# Designing an antibody Fv against the HARP domain of bovine SMARCAL1

The binder, an antibody Fv, covered a surface of helices and neighbouring strands and loops, where charged side chains lay among aromatic and aliphatic ones. This surface belonged to the HARP domain of SWI/SNF-related matrix-associated actin-dependent regulator of chromatin subfamily A-like protein 1 (SMARCAL1) from Bos taurus. All structures and binding effects described here were computed, and none was measured in a laboratory.

Target sequence: VVGSQQGRCIRNGERFQVKIGYNEALIAVFKSLPSRSYDPATKTWNFSMTDYGPLMKAAQRLPGITLQPLE

Starting design: VH: EVQLVQSGAEVKKPGASVKVSCKASGYTLTDYDMHWVRQAPGQGLEWIGYIDPAYGKTTYRRKFQGRVTMTADTSTSTVYMELSSLRSEDTAVYYCAREDHNLNAFDYWGQGTLVTVSS VL: DVQVTQSPSSLSASVGDRVTITCRSSQSSLFSFLYNTASWYLHKPGKAPQLLIYETSKRASGVPDRFSGSGSGTDFTLTISSLQPEDFATYYCQQDHVNRYTFGQGTKVEIK

Co-folded model of the target and the binder:
């Protein structure tokens, strides 16, 4: 099926945020990154730029997800 | 102060169902996942599954698929776990536990609910 | 399903002893280049489990510094540097694999 879940990364200084709807497999990736930070009130995840490479690599291997890279 | 308060002990016959409640206070229920864990007499801790109360999304250990249902009532800050088709091996203390994603661990636990299944 | 095995299943020790408990899973994290962690809980009969260690090596609030954790991949260790009377309990490790959580079978630490 085509309907891939779309998301994107937003950089703020030395950290970046991933904007995407709920996805169980991607949350497992986020929890496996040492710099993860989760904001319960907004349900958003952010990371150090040092985790950008591993995060994008993992996300690219998950079925049904597309994360637009940082420019 | 975060607290998780569970419903009282239950005695059930084989084949019945049980519904255990877990009332959360001191935080917003929808901000954290809620897990259920049990311990049968003489046994270790066994993870059952969890609910994300914000989305109503559940994940259950395969062993319990088809017999467990977890729900949340945000208006009362309460989550529920219902286990059906009870067997004697379901006799256990059932705990609710909050997961903090930043810790990836269960930081607050309910006091436990003894469910006894006997003929 | 992922299996998580603790060693030993039980041990007898004296106050002041150094205790080491290991925790091994049958699978690593989702991808080999990702970080895998363990958490550790203390459990006494009639009480709720208590979080001791999260993210492999970080102590939860109020946990004495005699408790330490280490490890990576599939192998993790809890160490109690000098056992105290209140430490006689059952200890459980827990690992998360793709949002499914598995406890080890537990290690009962008894007074010698």
């Amino acid at each position: 099926v085509v309907g891939s879940q779309q998301g994107r990364c937003i950089r703020n200084g030395e950290r970046f945020q991933v904007k995407i709807g709920y996805n169980e497999a991607l949350i497992a990736v986020f929890k496996s990154l040492p710099s993860r930070s989760y904001d319960p009130a907004t349900k958003t995840w952010n990371f150090s730029m040092t985790d950008y490479g591993p995060l994008m690599k993992a996300a690219q291997r998950l079925p049904g997800i597309t994360l637009q890279p940082l420019e | 102060e975060v607290q998780l308060v569970q419903s009282g002990a239950e005695v059930k016959k084989p084949g019945a169902s049980v519904k255990v409640s877990c009332k959360a206070s001191g935080y917003t229920l929808t901000d954290y996942d809620m897990h259920w864990v049990r311990q049968a007499p003489g046994q270790g801790l066994e993870w059952i599954g969890y609910i994300d109360p914000a989305y109503g999304k559940t994940t259950y250990r395969r062993k319990f698929q088809g017999r467990v249902t977890m729900t949340a009532d945000t208006s009362t800050s309460t989550v529920y776990m219902e286990l059906s088709s009870l067997r004697s091996e379901d006799t256990a203390v059932y705990y609710c536990a909050r997961e903090d994603h930043n810790l990836n661990a269960f930081d607050y636990w309910g006091q436990g609910t003894l469910v006894t299944v006997s003929s | 399903d992922v299996q998580v095995t603790q060693s030993p299943s039980s041990l007898s020790a004296s106050v002041g002893d150094r205790v080491t408990i290991t925790c091994r899973s049958s699978q690593s994290s989702l991808f080999s280049f990702l970080y895998n962690t363990a958490s550790w809980y203390l459990h006494k009969p009639g009480k709720a489990p208590q979080l001791l260690i999260y993210e492999t090596s970080k102590r939860a609030s109020g946990v004495p510094d005699r408790f330490s954790g280490s490890g990576s991949g599939t192998d993790f260790t809890l160490t109690i540097s000098s056992l105290q009377p209140e430490d006689f309990a059952t200890y459980y490790c827990q690992q998360d694999h793709v949002n499914r959580y598995t406890f080890g079978q537990g290690t009962k630490v008894e007074i010698k």

Binder residues carry H: for the heavy chain or L: for the light chain, and residues without a prefix belong to the target. Numbering is sequential along each chain and follows no antibody scheme.

## Round 1: H:H101→Y / L:N36→T

With H:H101→Y / L:N36→T in the starting design, predicted binding went up, and the pair became part of the running best. In CDR-H3, the histidine had rested against K31, Y38 and W45, with a backbone hydrogen bond to R36. Tyrosine kept all of this and also reached I27, suggesting that its longer ring system filled this largely hydrophobic site better.

L:36 made no steady target contact with either side chain. Elsewhere, L:D96 gained a salt bridge to K31, and H:A54 lost touch with K43.

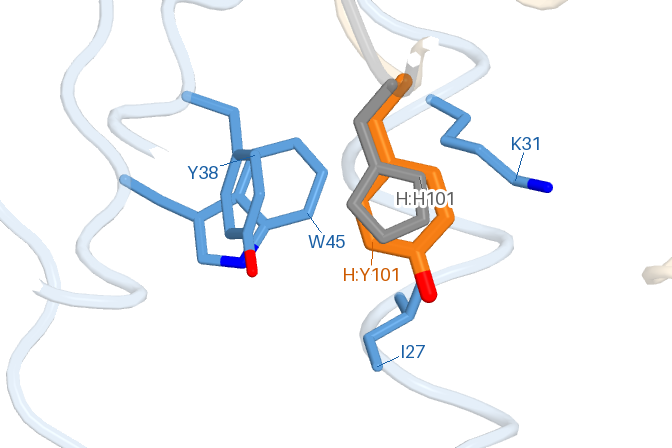
H:H101→Y with I27, K31, Y38 and W45, showing the old side chain in gray, the new one in orange and target residues in blue. Throughout, dashed lines are the polar contacts of just the one model drawn; some don't hold up in repeat predictions, and the text doesn't count them.

## Round 2: H:Y32→M

Once H:Y32→M was made, the modelled interaction was undermined, so the tyrosine stayed. This CDR-H1 residue had lain against P40, which methionine only grazed. A flat aromatic face often pairs well with a proline ring, and a flexible chain probably made a poorer partner. H:A54 regained contact with K43, without making up the difference.

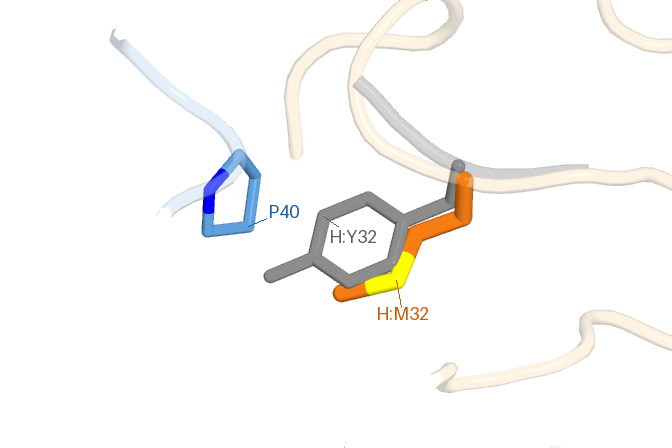
H:Y32→M beside target residue P40.

## Round 3: H:Y55→Q / H:E99→Y

When H:Y55→Q / H:E99→Y was applied, binding was predicted to weaken, and the pair was dropped. H:Y55 had leaned on Y22 and K43, whereas glutamine found no steady partner. Tyrosine at H:99 touched and hydrogen-bonded to K31 but could not supply the glutamate's salt bridge.

L:N99 also lost its hydrogen bonds to E24 and K31, although CDR-H2 gained salt bridges to K43 and E24. Lost aromatic packing, lost charge pairing or both could have been responsible.

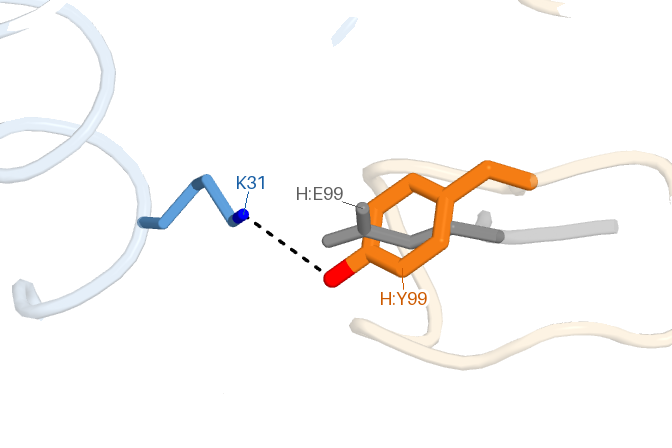
H:E99→Y beside target residue K31.

## Round 4: L:H97→Y

L:H97→Y was expected to leave binding about as it was, and it was not kept. Neither ring at this CDR-L3 position engaged the target steadily. H:K57 gained a salt bridge to E24 while H:N104 and L:D96 lost their contacts with K31, changes that may have offset one another.

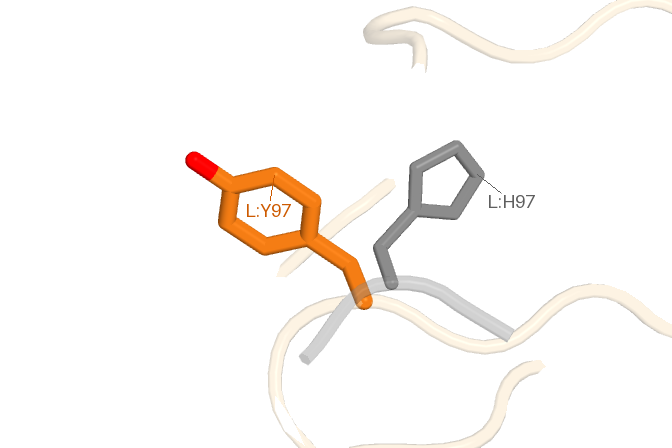
L:H97→Y, with no target residue near enough to draw.

## Round 5: H:T30→E / H:Y101→G

H:T30→E / H:Y101→G appeared to impair predicted binding severely and was discarded. Glycine preserved the backbone hydrogen bond to R36 but had no side chain to set against I27, K31, Y38 and W45. At H:30, a backbone hydrogen bond to K43 gave way to a glancing contact, and H:Y32 and H:Y55 came away from P40 and K43, respectively. Emptying the aromatic site was a likely cause, though its share was not isolated.

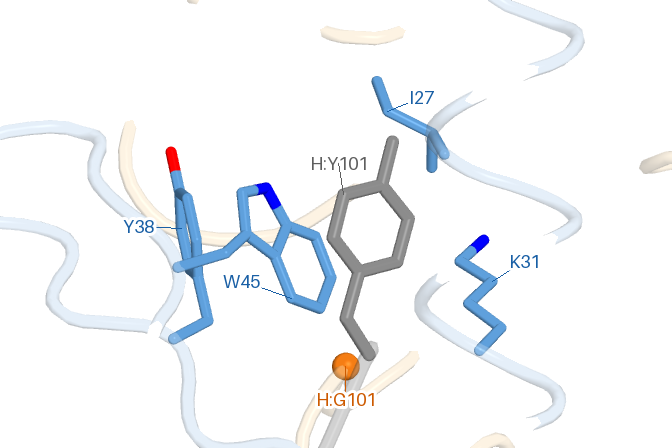
H:Y101→G with target residues I27, K31, Y38 and W45.

## Round 6: L:F31→Y / L:Y35→K

With L:F31→Y / L:Y35→K in the binder, computed binding stayed roughly put, and so did the running best. The ring at L:31 traded A58 and R61 for L62. L:Y35 had rested on P34, whereas lysine merely brushed S32, and L:F33 lost contact with K57. CDR-L1 seemed able to rearrange on this surface at little net cost.

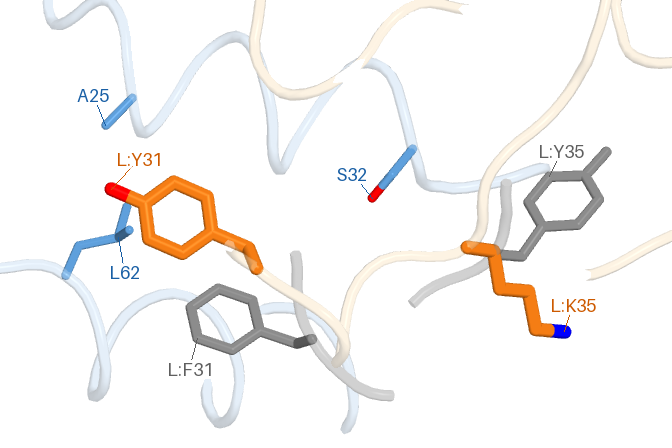
L:F31→Y / L:Y35→K with target residues A25, S32 and L62, the old binder overlaid on the new pose.

## Round 7: H:N104→W / L:N99→L

Once H:N104→W / L:N99→L was made, the predicted interaction was greatly undermined, and the pair was rejected. H:N104 had sat against K31, and L:N99 had hydrogen-bonded to K31 and the backbone of E24. The variant could not be placed reliably on the target, so its contacts were unknown. Tryptophan may have crowded the surroundings of K31, and leucine's side chain could not have made the asparagine's hydrogen bonds.

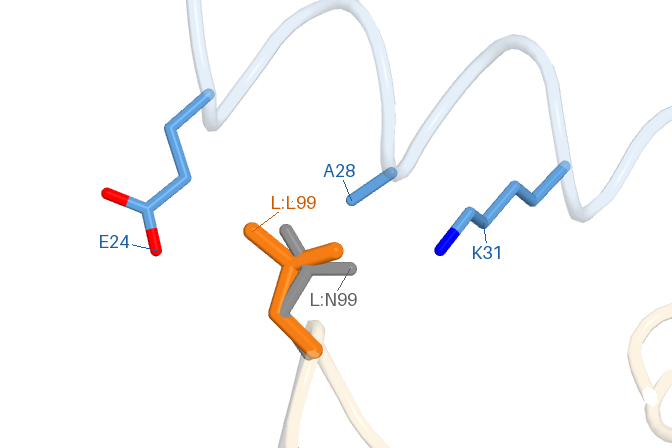
L:N99→L with target residues E24, A28 and K31.

## Round 8: H:D33→S / L:Y35→K

When H:D33→S / L:Y35→K was applied, binding was predicted to strengthen slightly, and both replacements were carried forward. H:33 had no steady target contact before or after, and lysine at L:35 again gave up P34 for a faint touch on S32.

The gains lay elsewhere: H:D31 formed a salt bridge with K43, H:D52 met Y22, and H:A54 met K43. Removing the aspartate may have let these heavy-chain loops settle differently, but neither replacement was tested alone.

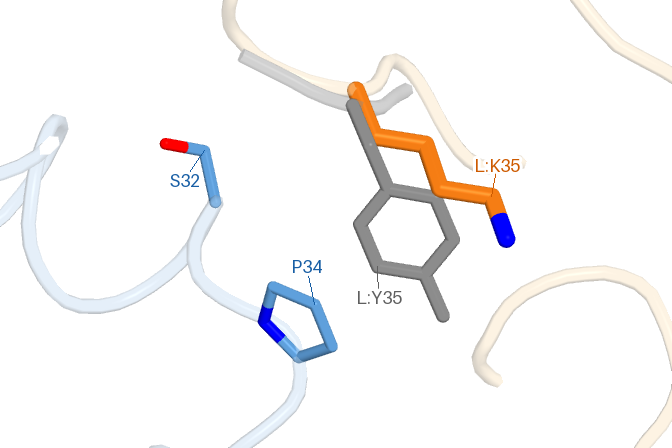
L:Y35→K with target residues S32 and P34.

## Round 9: H:N102→D / L:K35→R

H:N102→D / L:K35→R was expected to leave binding essentially unchanged and was not adopted. Aspartate kept the hydrogen bonds to R36 and Y38 while shifting its packing from Y38 to S37. Arginine lay against S32 and P34 and hydrogen-bonded to the S32 backbone, but brought its positive charge close to R36. That repulsion, together with lost CDR-H1 contacts to P40 and K43, may have cancelled the benefit.

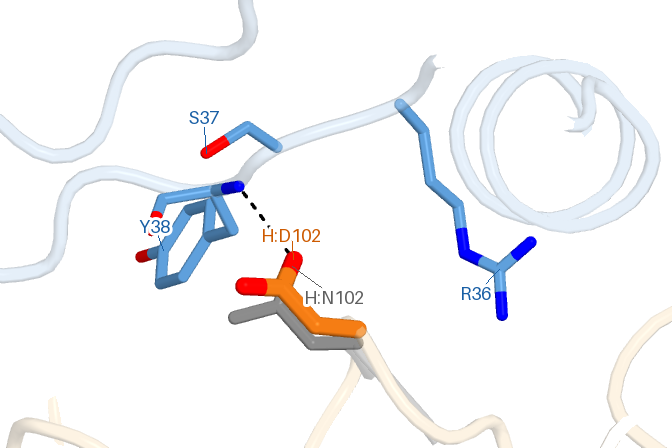
H:N102→D with target residues R36, S37 and Y38.

## Round 10: H:Y101→H

H:Y101→H appeared to impair modelled binding, so tyrosine was retained. Histidine still met K31, Y38 and W45 and kept the backbone bond to R36, but fell short of I27. The L:D96 salt bridge to K31 and the H:T30 hydrogen bond to K43 also disappeared. This reversal isolated the position and supported tyrosine as a source of the gain in round 1.

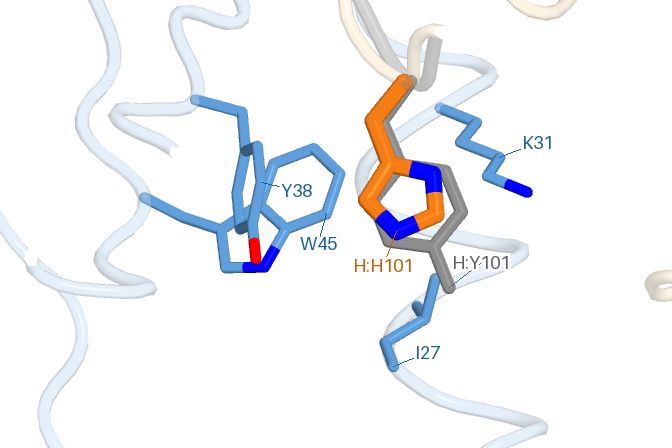
H:Y101→H with target residues I27, K31, Y38 and W45.

## Round 11: L:H97→Y

With L:H97→Y made in the updated running best, predicted binding stayed about level, and histidine was kept. As in round 4, neither side chain had a steady target partner, and L:D96 lost its salt bridge to K31. The repeat suggested that this bridge could be lost at little cost.

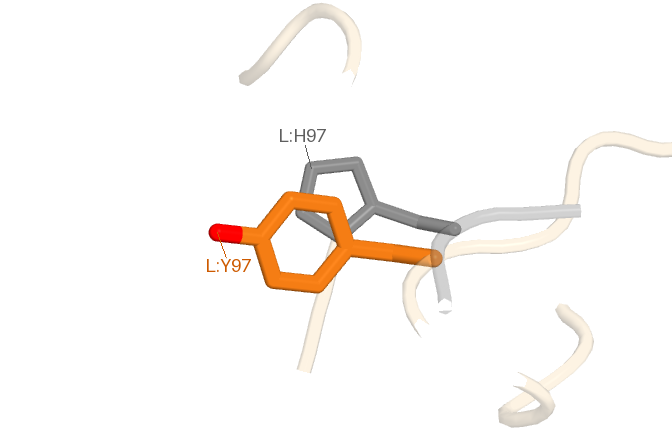
L:H97→Y, with no target residue within drawing range.

## Round 12: L:S32→G

Once L:S32→G was made, the computed interaction was slightly strengthened, and the variant became the running best. Serine had made no steady target contact, and glycine only skimmed R61. Its neighbour L:F31, however, gained packing against V29 and a backbone hydrogen bond to R61. Glycine allows backbone angles that other residues disfavor, which may have helped CDR-L1 fit the target's helices.

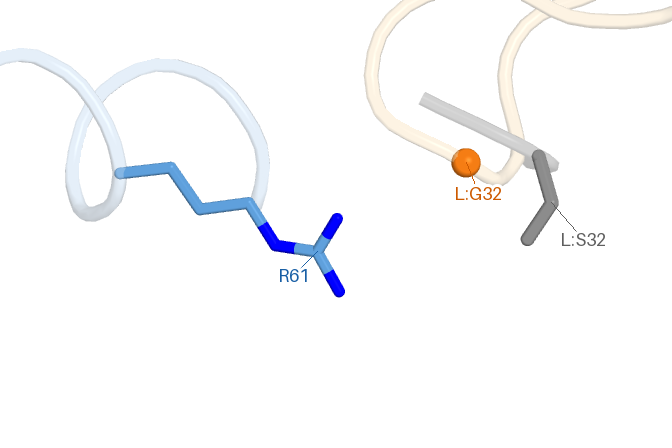
L:S32→G beside target residue R61.

## Round 13: H:D52→M / L:K35→Y

When H:D52→M / L:K35→Y was applied, binding was predicted to weaken slightly, and the pair was set aside. Methionine touched Y22, as aspartate had. The restored tyrosine recovered P34 and made a main-chain hydrogen bond with S32, while L:L30 reached A28 and V29. However, L:F31 lost its new contacts with V29 and R61, and H:Y55 left K43. These losses may have outweighed the gains.

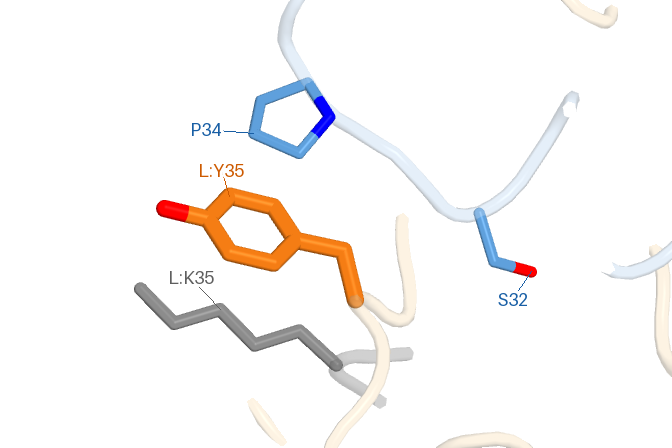
L:K35→Y with target residues S32 and P34.

## Round 14: H:D31→F / L:D96→V

H:D31→F / L:D96→V appeared to impair predicted binding a little and was not carried forward. Phenylalanine kept the contact with P40 and added A41, but gave up the salt bridge to K43. Valine scarcely reached K31, with which L:D96 had paired its charge. The extra hydrophobic contact apparently did not repay the lost bridges, although CDR-L1 also lost contacts with V29, R61 and P54.

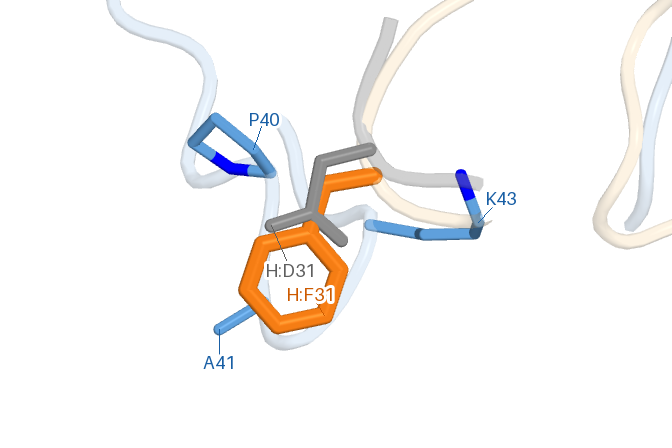
H:D31→F with target residues P40, A41 and K43.

## Round 15: H:K57→L

With H:K57→L in the binder, modelled binding held about steady, and the lysine stayed. Both side chains lay against Y22, which suggested that this contact relied on hydrocarbon surface more than on charge. H:D31 lost its salt bridge to K43 with no evident penalty.

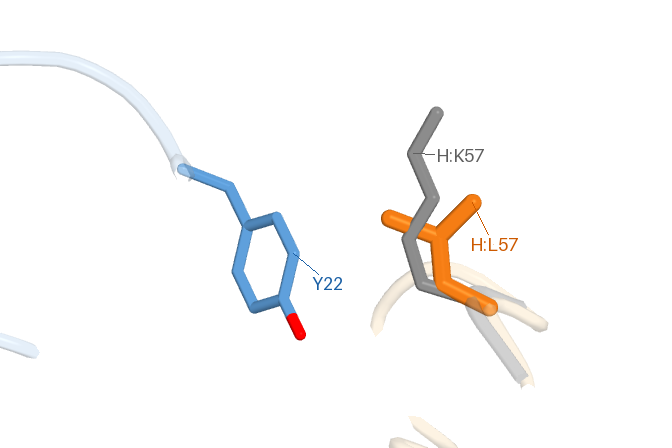
H:K57→L beside target residue Y22.

## Round 16: H:T59→K / H:N104→D

Once H:T59→K / H:N104→D was made, the predicted interaction remained much as in the running best, which was kept. Lysine replaced threonine's hydrogen bond to E24 with packing and a salt bridge, and aspartate added a salt bridge to the existing contact with K31. Charged groups are costly to strip of water, which may explain the lack of benefit. L:F31 also lost its contacts with V29 and R61, while L:L34 reached A58.

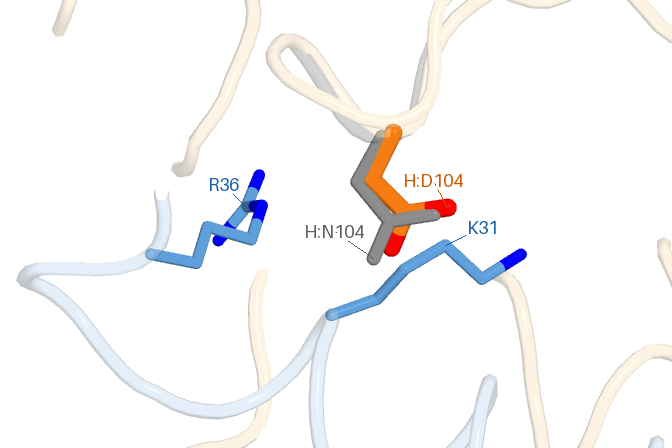
H:N104→D with target residues K31 and R36.

## Round 17: H:Y101→H / L:G32→P

When H:Y101→H / L:G32→P was applied, binding was predicted to weaken sharply, and both replacements were dropped. Histidine again lost I27. Proline sat more fully against R61 than glycine had, but L:F31 lost its backbone hydrogen bond to that residue, L:F33 left P54, and H:Y32 left P40. The drop exceeded that for histidine alone in round 10, suggesting that a constrained CDR-L1 backbone added its own cost.

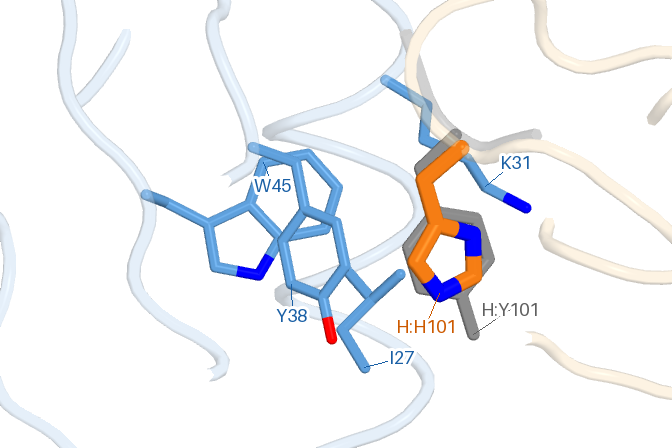
H:Y101→H among target residues I27, K31, Y38 and W45.

## The resulting design: H:D33→S / H:H101→Y / L:S32→G / L:Y35→K / L:N36→T

The best design overall came from round 12 and included the replacements of rounds 1 and 8. It was predicted to bind far better than the starting design, and its interface was modelled with confidence.

Final design: VH: EVQLVQSGAEVKKPGASVKVSCKASGYTLTDYSMHWVRQAPGQGLEWIGYIDPAYGKTTYRRKFQGRVTMTADTSTSTVYMELSSLRSEDTAVYYCAREDYNLNAFDYWGQGTLVTVSS VL: DVQVTQSPSSLSASVGDRVTITCRSSQSSLFGFLKTTASWYLHKPGKAPQLLIYETSKRASGVPDRFSGSGSGTDFTLTISSLQPEDFATYYCQQDHVNRYTFGQGTKVEIK

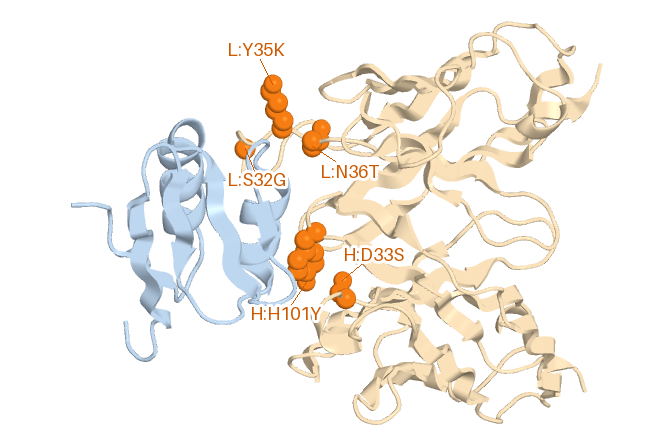
The whole final complex, with the target in pale blue, the binder in pale orange and side chains that differ from the start as orange spheres.

## What this target wants from a binder

The predictions most clearly favored a large aromatic side chain at H:101, against I27, K31, Y38 and W45, with tyrosine preferred to histidine. They also favored tyrosine over methionine at H:32, against P40. Single replacements supported both preferences, whereas the case for H:Y55 against Y22 and K43 rested on a paired change.

Around K31, the favored design kept an acidic and hydrogen-bonding group that included H:E99, H:N104, L:D96, L:N99 and L:Y101. Opposite charges also met where L:R100 faced E24 and L:E55 faced R36, though those positions were never varied. On the helices, the predictions favored glycine at L:32, flanked by the rings of L:F31 and L:F33. Positions H:57 and L:97 tolerated the replacements tried.

The predictions argued against shrinking H:101, putting bulky or nonpolar residues in the polar group around K31, and probably placing proline at L:32. Additional salt bridges did not by themselves ensure better predicted binding.